Scientist: The target is a c-type cytochrome from Bacillaceae, and the binder is a 94-residue minibinder.

Target sequence: MKKRNMLLIGLLSVGLLSACGGGNDSTENVHSSDLSGEELYMQSCSSCHGGDLKSGYAPDLDKIGSKFTAEEIEDIIVNGYKSMPKGILKGDDAKKVAEWLAEQK

Starting binder: SKERERKARKIFKIMKKIFIKNGVSEDYFPPMEMFLDALIENIEELDEKDFLKKLERMLDALEKQGMSEKHLKLTKKLFKFLYRFLKAELEEHQ

The predicted pose of the binder on its target:
């Protein structure tokens, strides 16, 4: 057990894993028009859902387009859903990811 | 399936009490809650091999967050119990 600085422990121990639960990995979503939905997914979503949409510990997304429309998926990304935190992406970026995910059937 | 989900969430509430009693901070619960949702949604198609792979990914995330080896072991045991419960419920009602 380590008696490290409380300052660093509080920041490091929460920041990285909270990215999946708290939306902390959204620091690179400032330009909403340059990345594709797939690129945004890999950047912002794959740490929890997996790069293949199904190998992460969060719910599988490989057939999400069969369950939800693009508009519904966009709403989930912006507003959250069950244990998925709100605000992972917003605006045009959320729309691009949602449209790409809606194609996964 | 709504009944299975209700039972799973009730078991997870008990698991959270066990975690707190053993000194596990609530800060570690968000990845567990996401994994619970994944288990509830995917249990019909999720065989044990794939469950263990997903469990290890959650445990890796918790370890990077700073969870002790003792608490990772407890987490692994509790989620294995939950998985076996959900599989048993599926077989009884399907």
């Amino acid at each position: 057990m380590k008696k490290r600085n409380m300052l660093l422990i509080g920041l490091l121990s929460v920041g990285l894993l909270s990215a999946c639960g708290g939306g902390n990995d959204s620091t690179e979503n400032v330009h909403s028009s340059d990345l594709s939905g797939e690129e945004l997914y890999m950047q912002s979503c794959s740490s929890c859902h997996g790069g293949d949409l199904k190998s992460g510990y969060a719910p599988d997304l490989d057939k999400i387009g069969s369950k939800f429309t693009a508009e519904e998926i966009e709403d989930i990304i912006v507003n959250g859903y069950k244990s998925m935190p709100k605000g992972i992406l917003k605006g045009d970026d959320a729309k691009k990811v949602a449209e790409w995910l809606a194609e996964q059937k | 399936s709504k009944e299975r989900e209700r039972k799973a969430r009730k078991i997870f509430k008990i698991m959270k009490k066990i975690f707190i009693k053993n000194g596990v901070s609530e800060d570690y619960f968000p990845p567990m809650e996401m994994f619970l949702d994944a288990l509830i949604e995917n249990i019909e198609e999720l065989d044990e091999k794939d469950f263990l792979k997903k469990l290890e990914r959650m445990l890796d995330a918790l370890e990077k967050q700073g969870m002790s080896e003792k608490h990772l072991k407890l987490t692994k045991k509790l989620f294995k119990f939950l998985y076996r419960f959900l599989k048993a419920e599926l077989e009884e009602h399907q």

Where do they meet?

Colleague: Mostly at target loops spanning K54 to D60 and K82 to P85. Binder helices 2 and 3 surround target Y57 with P31, M34, F35, M58 and A61. All structures and binding effects here are predictions, and none is measured.

Scientist: Binder N42, in helix 2, rests against target D60. What does N42→Q do?

Colleague: It is predicted to be strongly beneficial and becomes the running best. Q42 keeps that contact and hydrogen-bonds to D60's backbone and side chain, while binder R57 gains contact with target Y57. The extra methylene probably brings the amide within bonding reach.

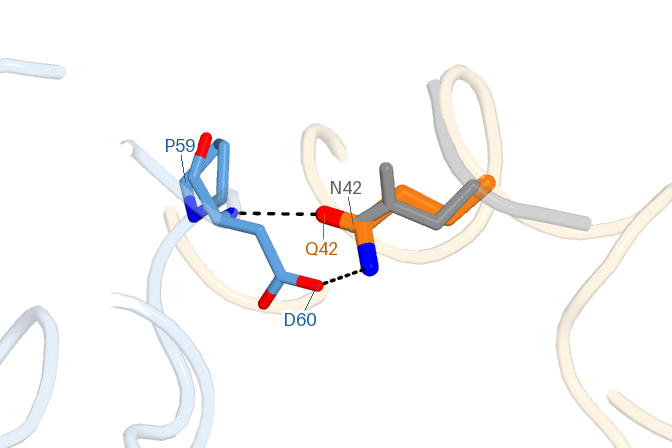
N42→Q beside target P59 and D60, with the old side chain gray, the new one orange and target residues blue. The close-ups each come from a single predicted structure, whose polar contacts are dashed; the discussion ignores those that don't recur across predictions.

Scientist: What about P31→V + M34→E + F35→Y + A61→I? All the original residues touch target Y57, and M34 also meets target C48, A58 and S83.

Colleague: This variant comes out far behind in the prediction. The replacements all still touch Y57, but E34 loses C48 and A58. Putting a charge in methionine's snug place may be costly, though no substitution is isolated.

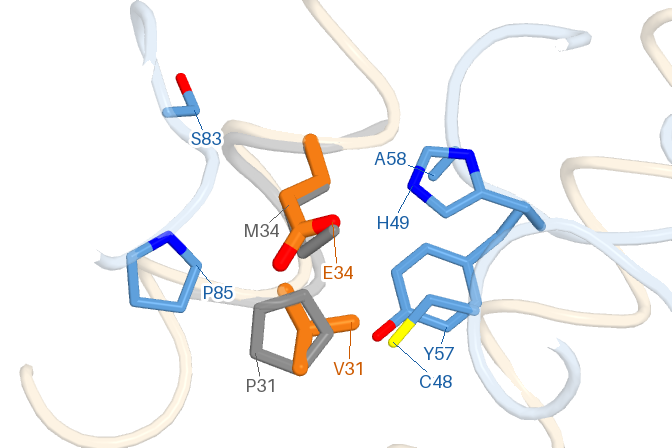
M34→E and P31→V near target C48, Y57, A58 and S83.

Scientist: And E33→Q + M34→Q + D37→G + R57→K? Binder E33, M34 and D37 hydrogen-bond to target S83, and R57 to the backbone of target S55.

Colleague: It is expected to reduce affinity sharply. No reliable bound arrangement emerges, so new contacts are unknown. Glycine cannot make D37's side-chain bonds and may also loosen helix 2.

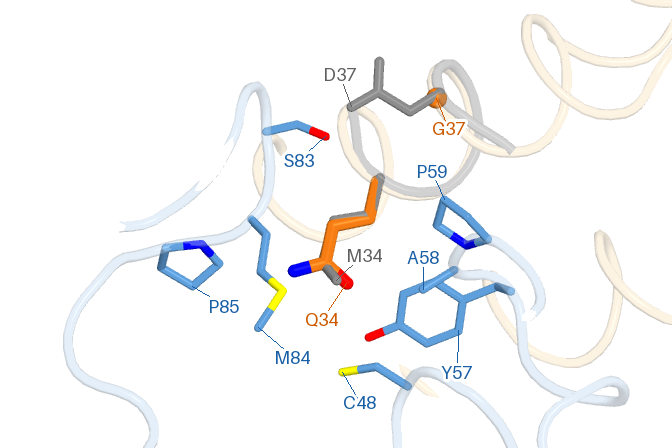
M34→Q and D37→G with target Y57, P59 and S83.

Scientist: Binder A61, in helix 3, lies against target Y57. How does A61→Y fare?

Colleague: It is predicted to be deleterious. Y61 still touches Y57, so the contacts don't explain the drop. Perhaps the ring adds bulk where a methyl group suffices.

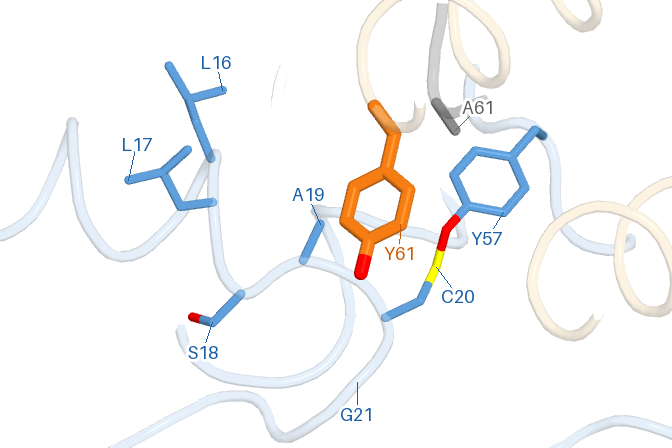
A61→Y with target Y57 and L16 through G21.

Scientist: Consider P30→L + F35→L + Q42→E + K64→S. Binder P30 and K64 have no persistent target contact, F35 touches target Y57, and Q42 bonds to target D60.

Colleague: The prediction puts it behind the running best. L30 reaches target P85, but L35 only grazes Y57, and binder E41 loses a salt bridge to target K67. E42 keeps the bond to D60's backbone while placing acid beside acid. Repulsion and thinner packing could both contribute.

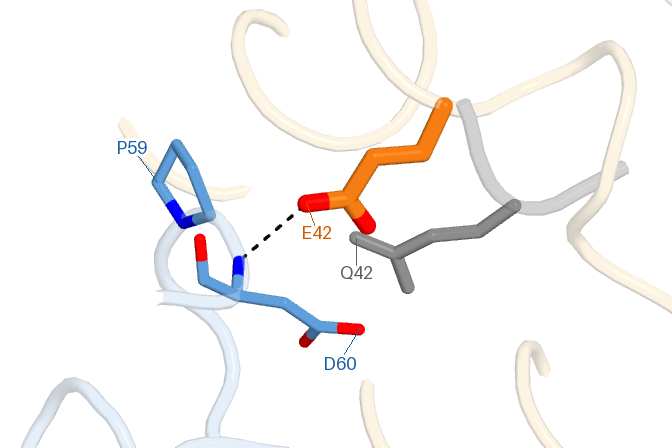
Q42→E beside target P59 and D60.

Scientist: What does P30→L do alone, replacing that unengaged proline in helix 2?

Colleague: It is predicted to be neutral and is not kept. L30 meets target P85, binder M34 trades target C48 for M84, and binder R57 leaves target Y57. The gains and losses may cancel.

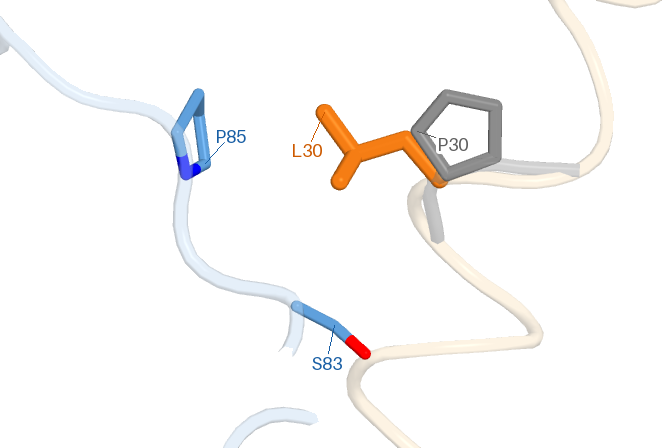
P30→L near target S83 and P85.

Scientist: Binder K10, in helix 1, has no lasting contact with the target. What about K10→R?

Colleague: Expected affinity is about unchanged, so K10 stays. Arginine finds no partner either, and preserving a charge away from the interface probably matters little.

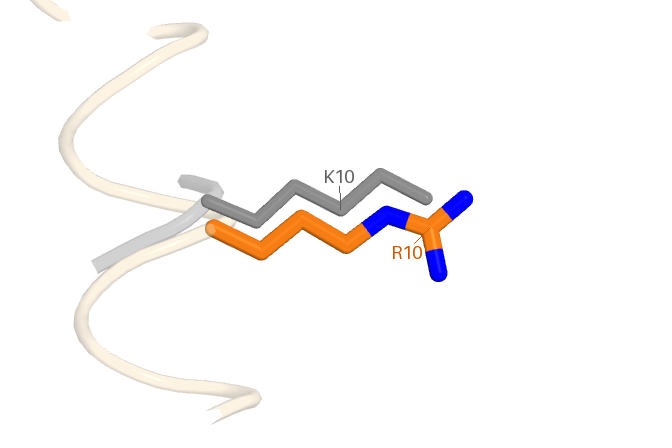
K10→R, with no target residue close enough to draw.

Scientist: Binder D37 leans on target K82 and hydrogen-bonds to the backbone and side chain of target S83. What happens with D37→L?

Colleague: It comes out behind in the prediction. Leucine touches target P59 and K82 but cannot make those bonds. The added nonpolar contact apparently fails to repay their loss.

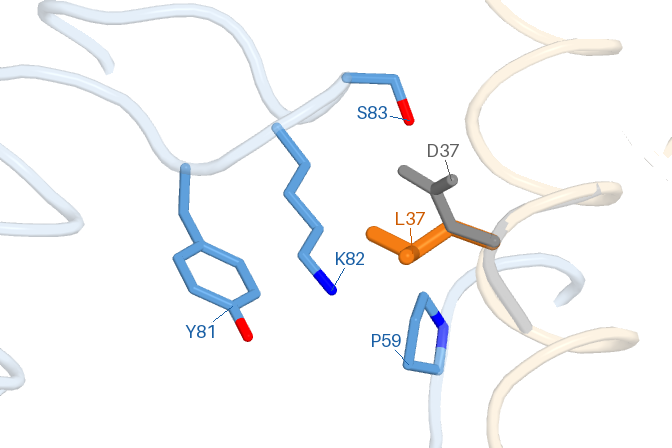
D37→L near target P59, K82 and S83, with the old binder laid onto the new pose.

Scientist: Take Q42→R + K54→H + R57→L + A61→V. Binder Q42 and K54 engage target D60, K54 and R57 bond to the target backbone from K54 to G56, and A61 meets target Y57.

Colleague: The set is predicted to be strongly deleterious, and the binder cannot be placed with confidence. Removing several polar links to one loop is a plausible cause.

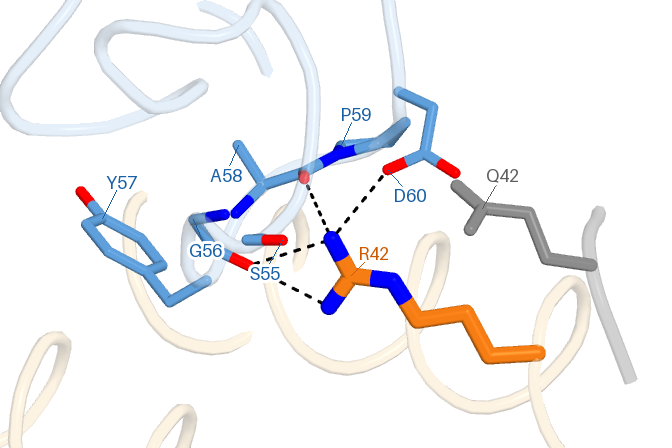
Q42→R with target S55 through D60.

Scientist: How about F35→L + Q42→E + K64→S + Q65→M? The first two positions contact target Y57 and D60, respectively, while the others, in helix 3, lack steady partners.

Colleague: That is expected to reduce affinity. L35 makes a backbone-to-backbone hydrogen bond with Y57 in place of the ring's packing, E42 again brings negative charge near D60, and S64 and M65 stay unengaged. Suspicion falls on the recurring F35→L + Q42→E pair, but their effects cannot be separated.

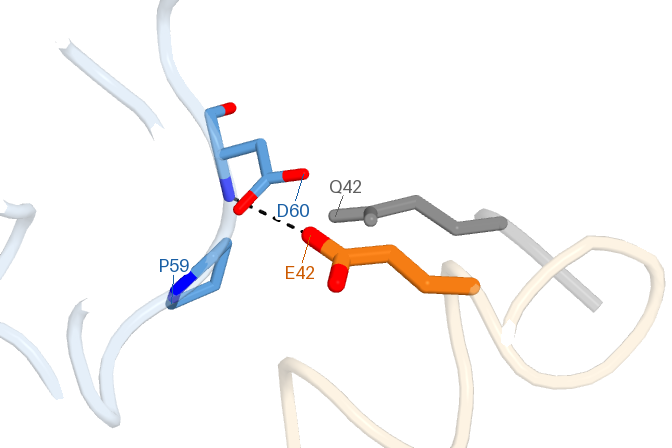
Q42→E with target P59 and D60.

Scientist: And M34→E + A38→Y + K54→R + R57→L? Binder A38 sits against target A58 and P59, M34 spans target Y57 and S83, and the other two bond to the target's loop backbone.

Colleague: It falls far behind in the prediction, without a trustworthy bound structure. Tyrosine may not fit alanine's space, although any of these substitutions could contribute.

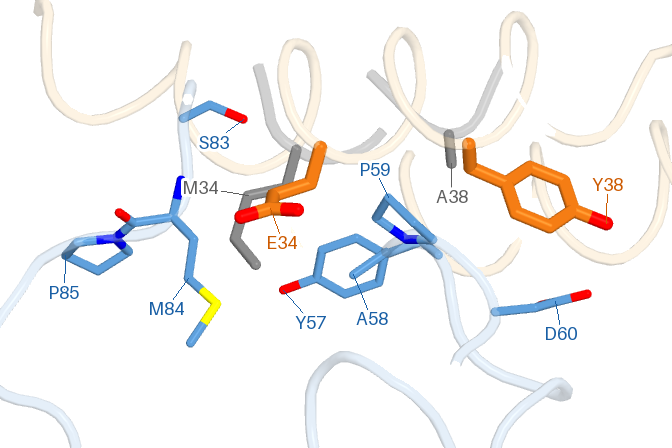
M34→E and A38→Y with target Y57, A58, P59 and S83.

Scientist: What of M34→F + D37→E + A38→W + K54→R? The original residues contact target Y57, S83, P59 and D60, respectively, among others.

Colleague: A large loss of affinity is expected. The binder's placement is too uncertain to assign contacts. Every side chain grows, so crowding is a reasonable guess.

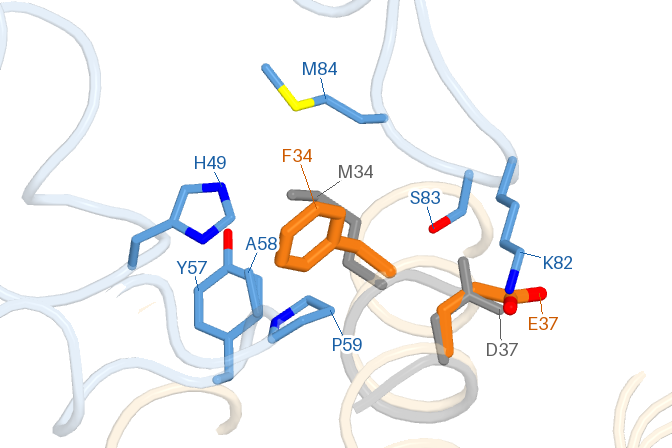
M34→F and D37→E near target Y57, K82 and S83, with the variant laid onto the earlier design's pose.

Scientist: What does Q42→R do alone, given glutamine's hydrogen bonds to target D60?

Colleague: It is predicted to be deleterious. R42 forms a salt bridge with D60 but loses the backbone bond and the packing. Glutamine's fit seems to matter more here than an opposite charge.

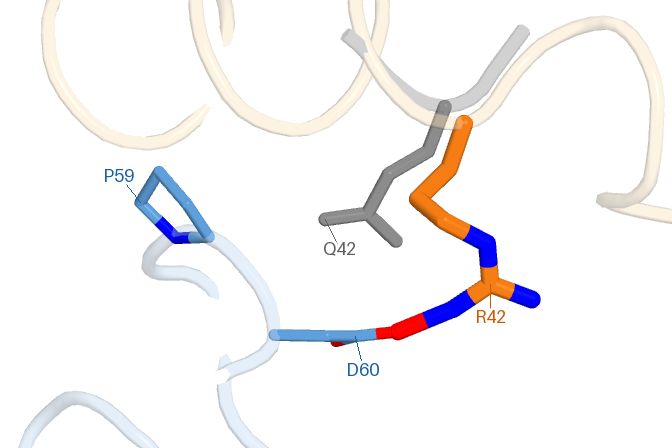
Q42→R beside target P59 and D60.

Scientist: Binder M34 nestles among target C48, Y57, A58 and S83. How does M34→H compare?

Colleague: The prediction places it behind. Histidine hydrogen-bonds to S83 and retains Y57 and A58, but misses C48. Flexible, nonpolar methionine probably fills this space better than a rigid, polar ring.

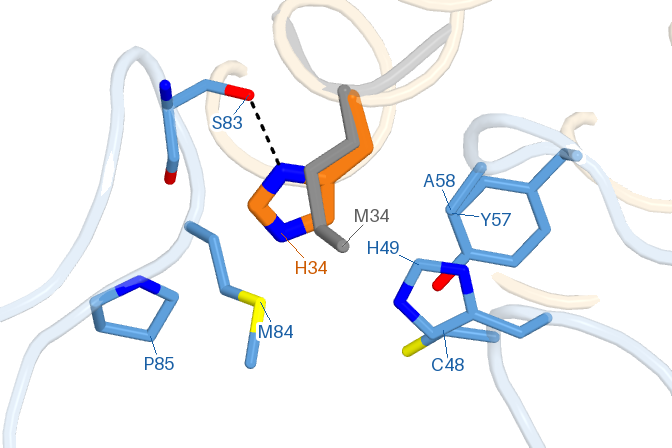
M34→H among target C48, Y57, A58 and S83.

Scientist: Consider E41→R + Q42→G + K54→Q + M58→V. Binder E41 forms salt bridges with target K67 and K82, Q42 and K54 engage target D60, and M58 touches target Y57.

Colleague: This is predicted to be highly deleterious, leaving no dependable picture of the complex. Arginine facing lysines, lost links to D60 and a shorter side chain beside Y57 may all play a part.

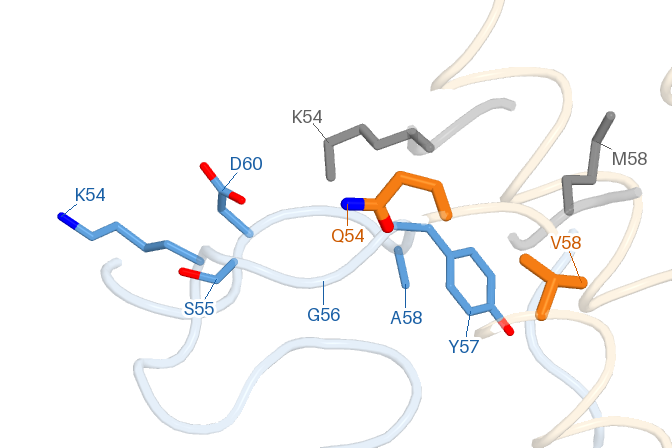
Binder K54→Q and M58→V with target K54, G56, Y57 and D60.

Scientist: And F19→L + P30→L + E33→D + K64→S? Binder E33 bonds through its backbone to target S83, while F19, in helix 1, and the others lack steady target contacts.

Colleague: It is expected to enhance affinity and becomes the running best. L30 touches target P85, D33 keeps the backbone bond, and L19 and S64 remain unengaged. Binder R9 no longer sits near target K82, which may ease repulsion. P30→L alone is neutral in the prediction, and no single substitution can be credited.

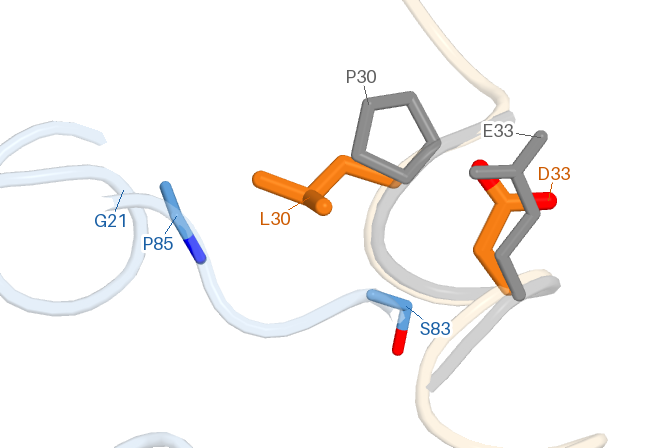
P30→L and E33→D near target S83 and P85, with the old binder laid onto the new pose.

Scientist: Which design is best overall?

Colleague: The one carrying F19→L + P30→L + E33→D + N42→Q + K64→S. It comes out far ahead of the start in the prediction, with a confidently modelled interface.

Final binder: SKERERKARKIFKIMKKILIKNGVSEDYFLPMDMFLDALIEQIEELDEKDFLKKLERMLDALESQGMSEKHLKLTKKLFKFLYRFLKAELEEHQ

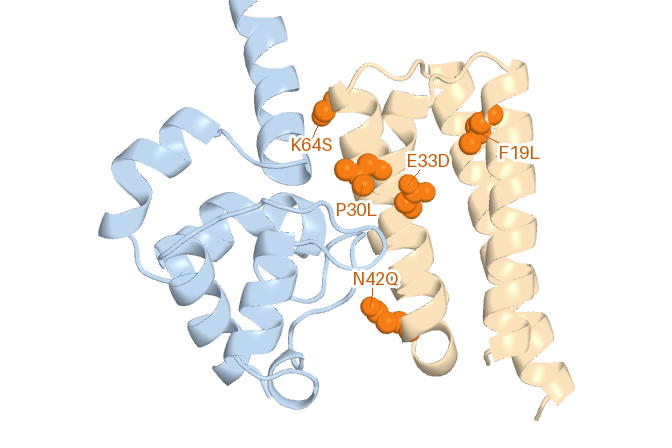
The final complex, with the target pale blue, the binder pale orange and side chains that differ from the start as orange spheres.

Scientist: So what does this target want from a binder?

Colleague: The predictions favor nonpolar cover for target Y57 from binder P31, M34, F35, M58 and A61, with flexible methionine at 34 and a small residue at 61. They also favor well-placed polar groups: glutamine at 42 for target D60 and aspartate at 37 for target S83. Less directly, since these change only in combinations, they support a small binder A38, an acidic E41 facing target K67, and binder K54 reaching target D60 and the nearby backbone.

They argue against either charge at binder position 42, polar replacements at 34, leucine at 37, and bulk at 61 or probably 38. A new salt bridge or hydrophobic contact need not improve predicted binding when it displaces well-fitted hydrogen bonds.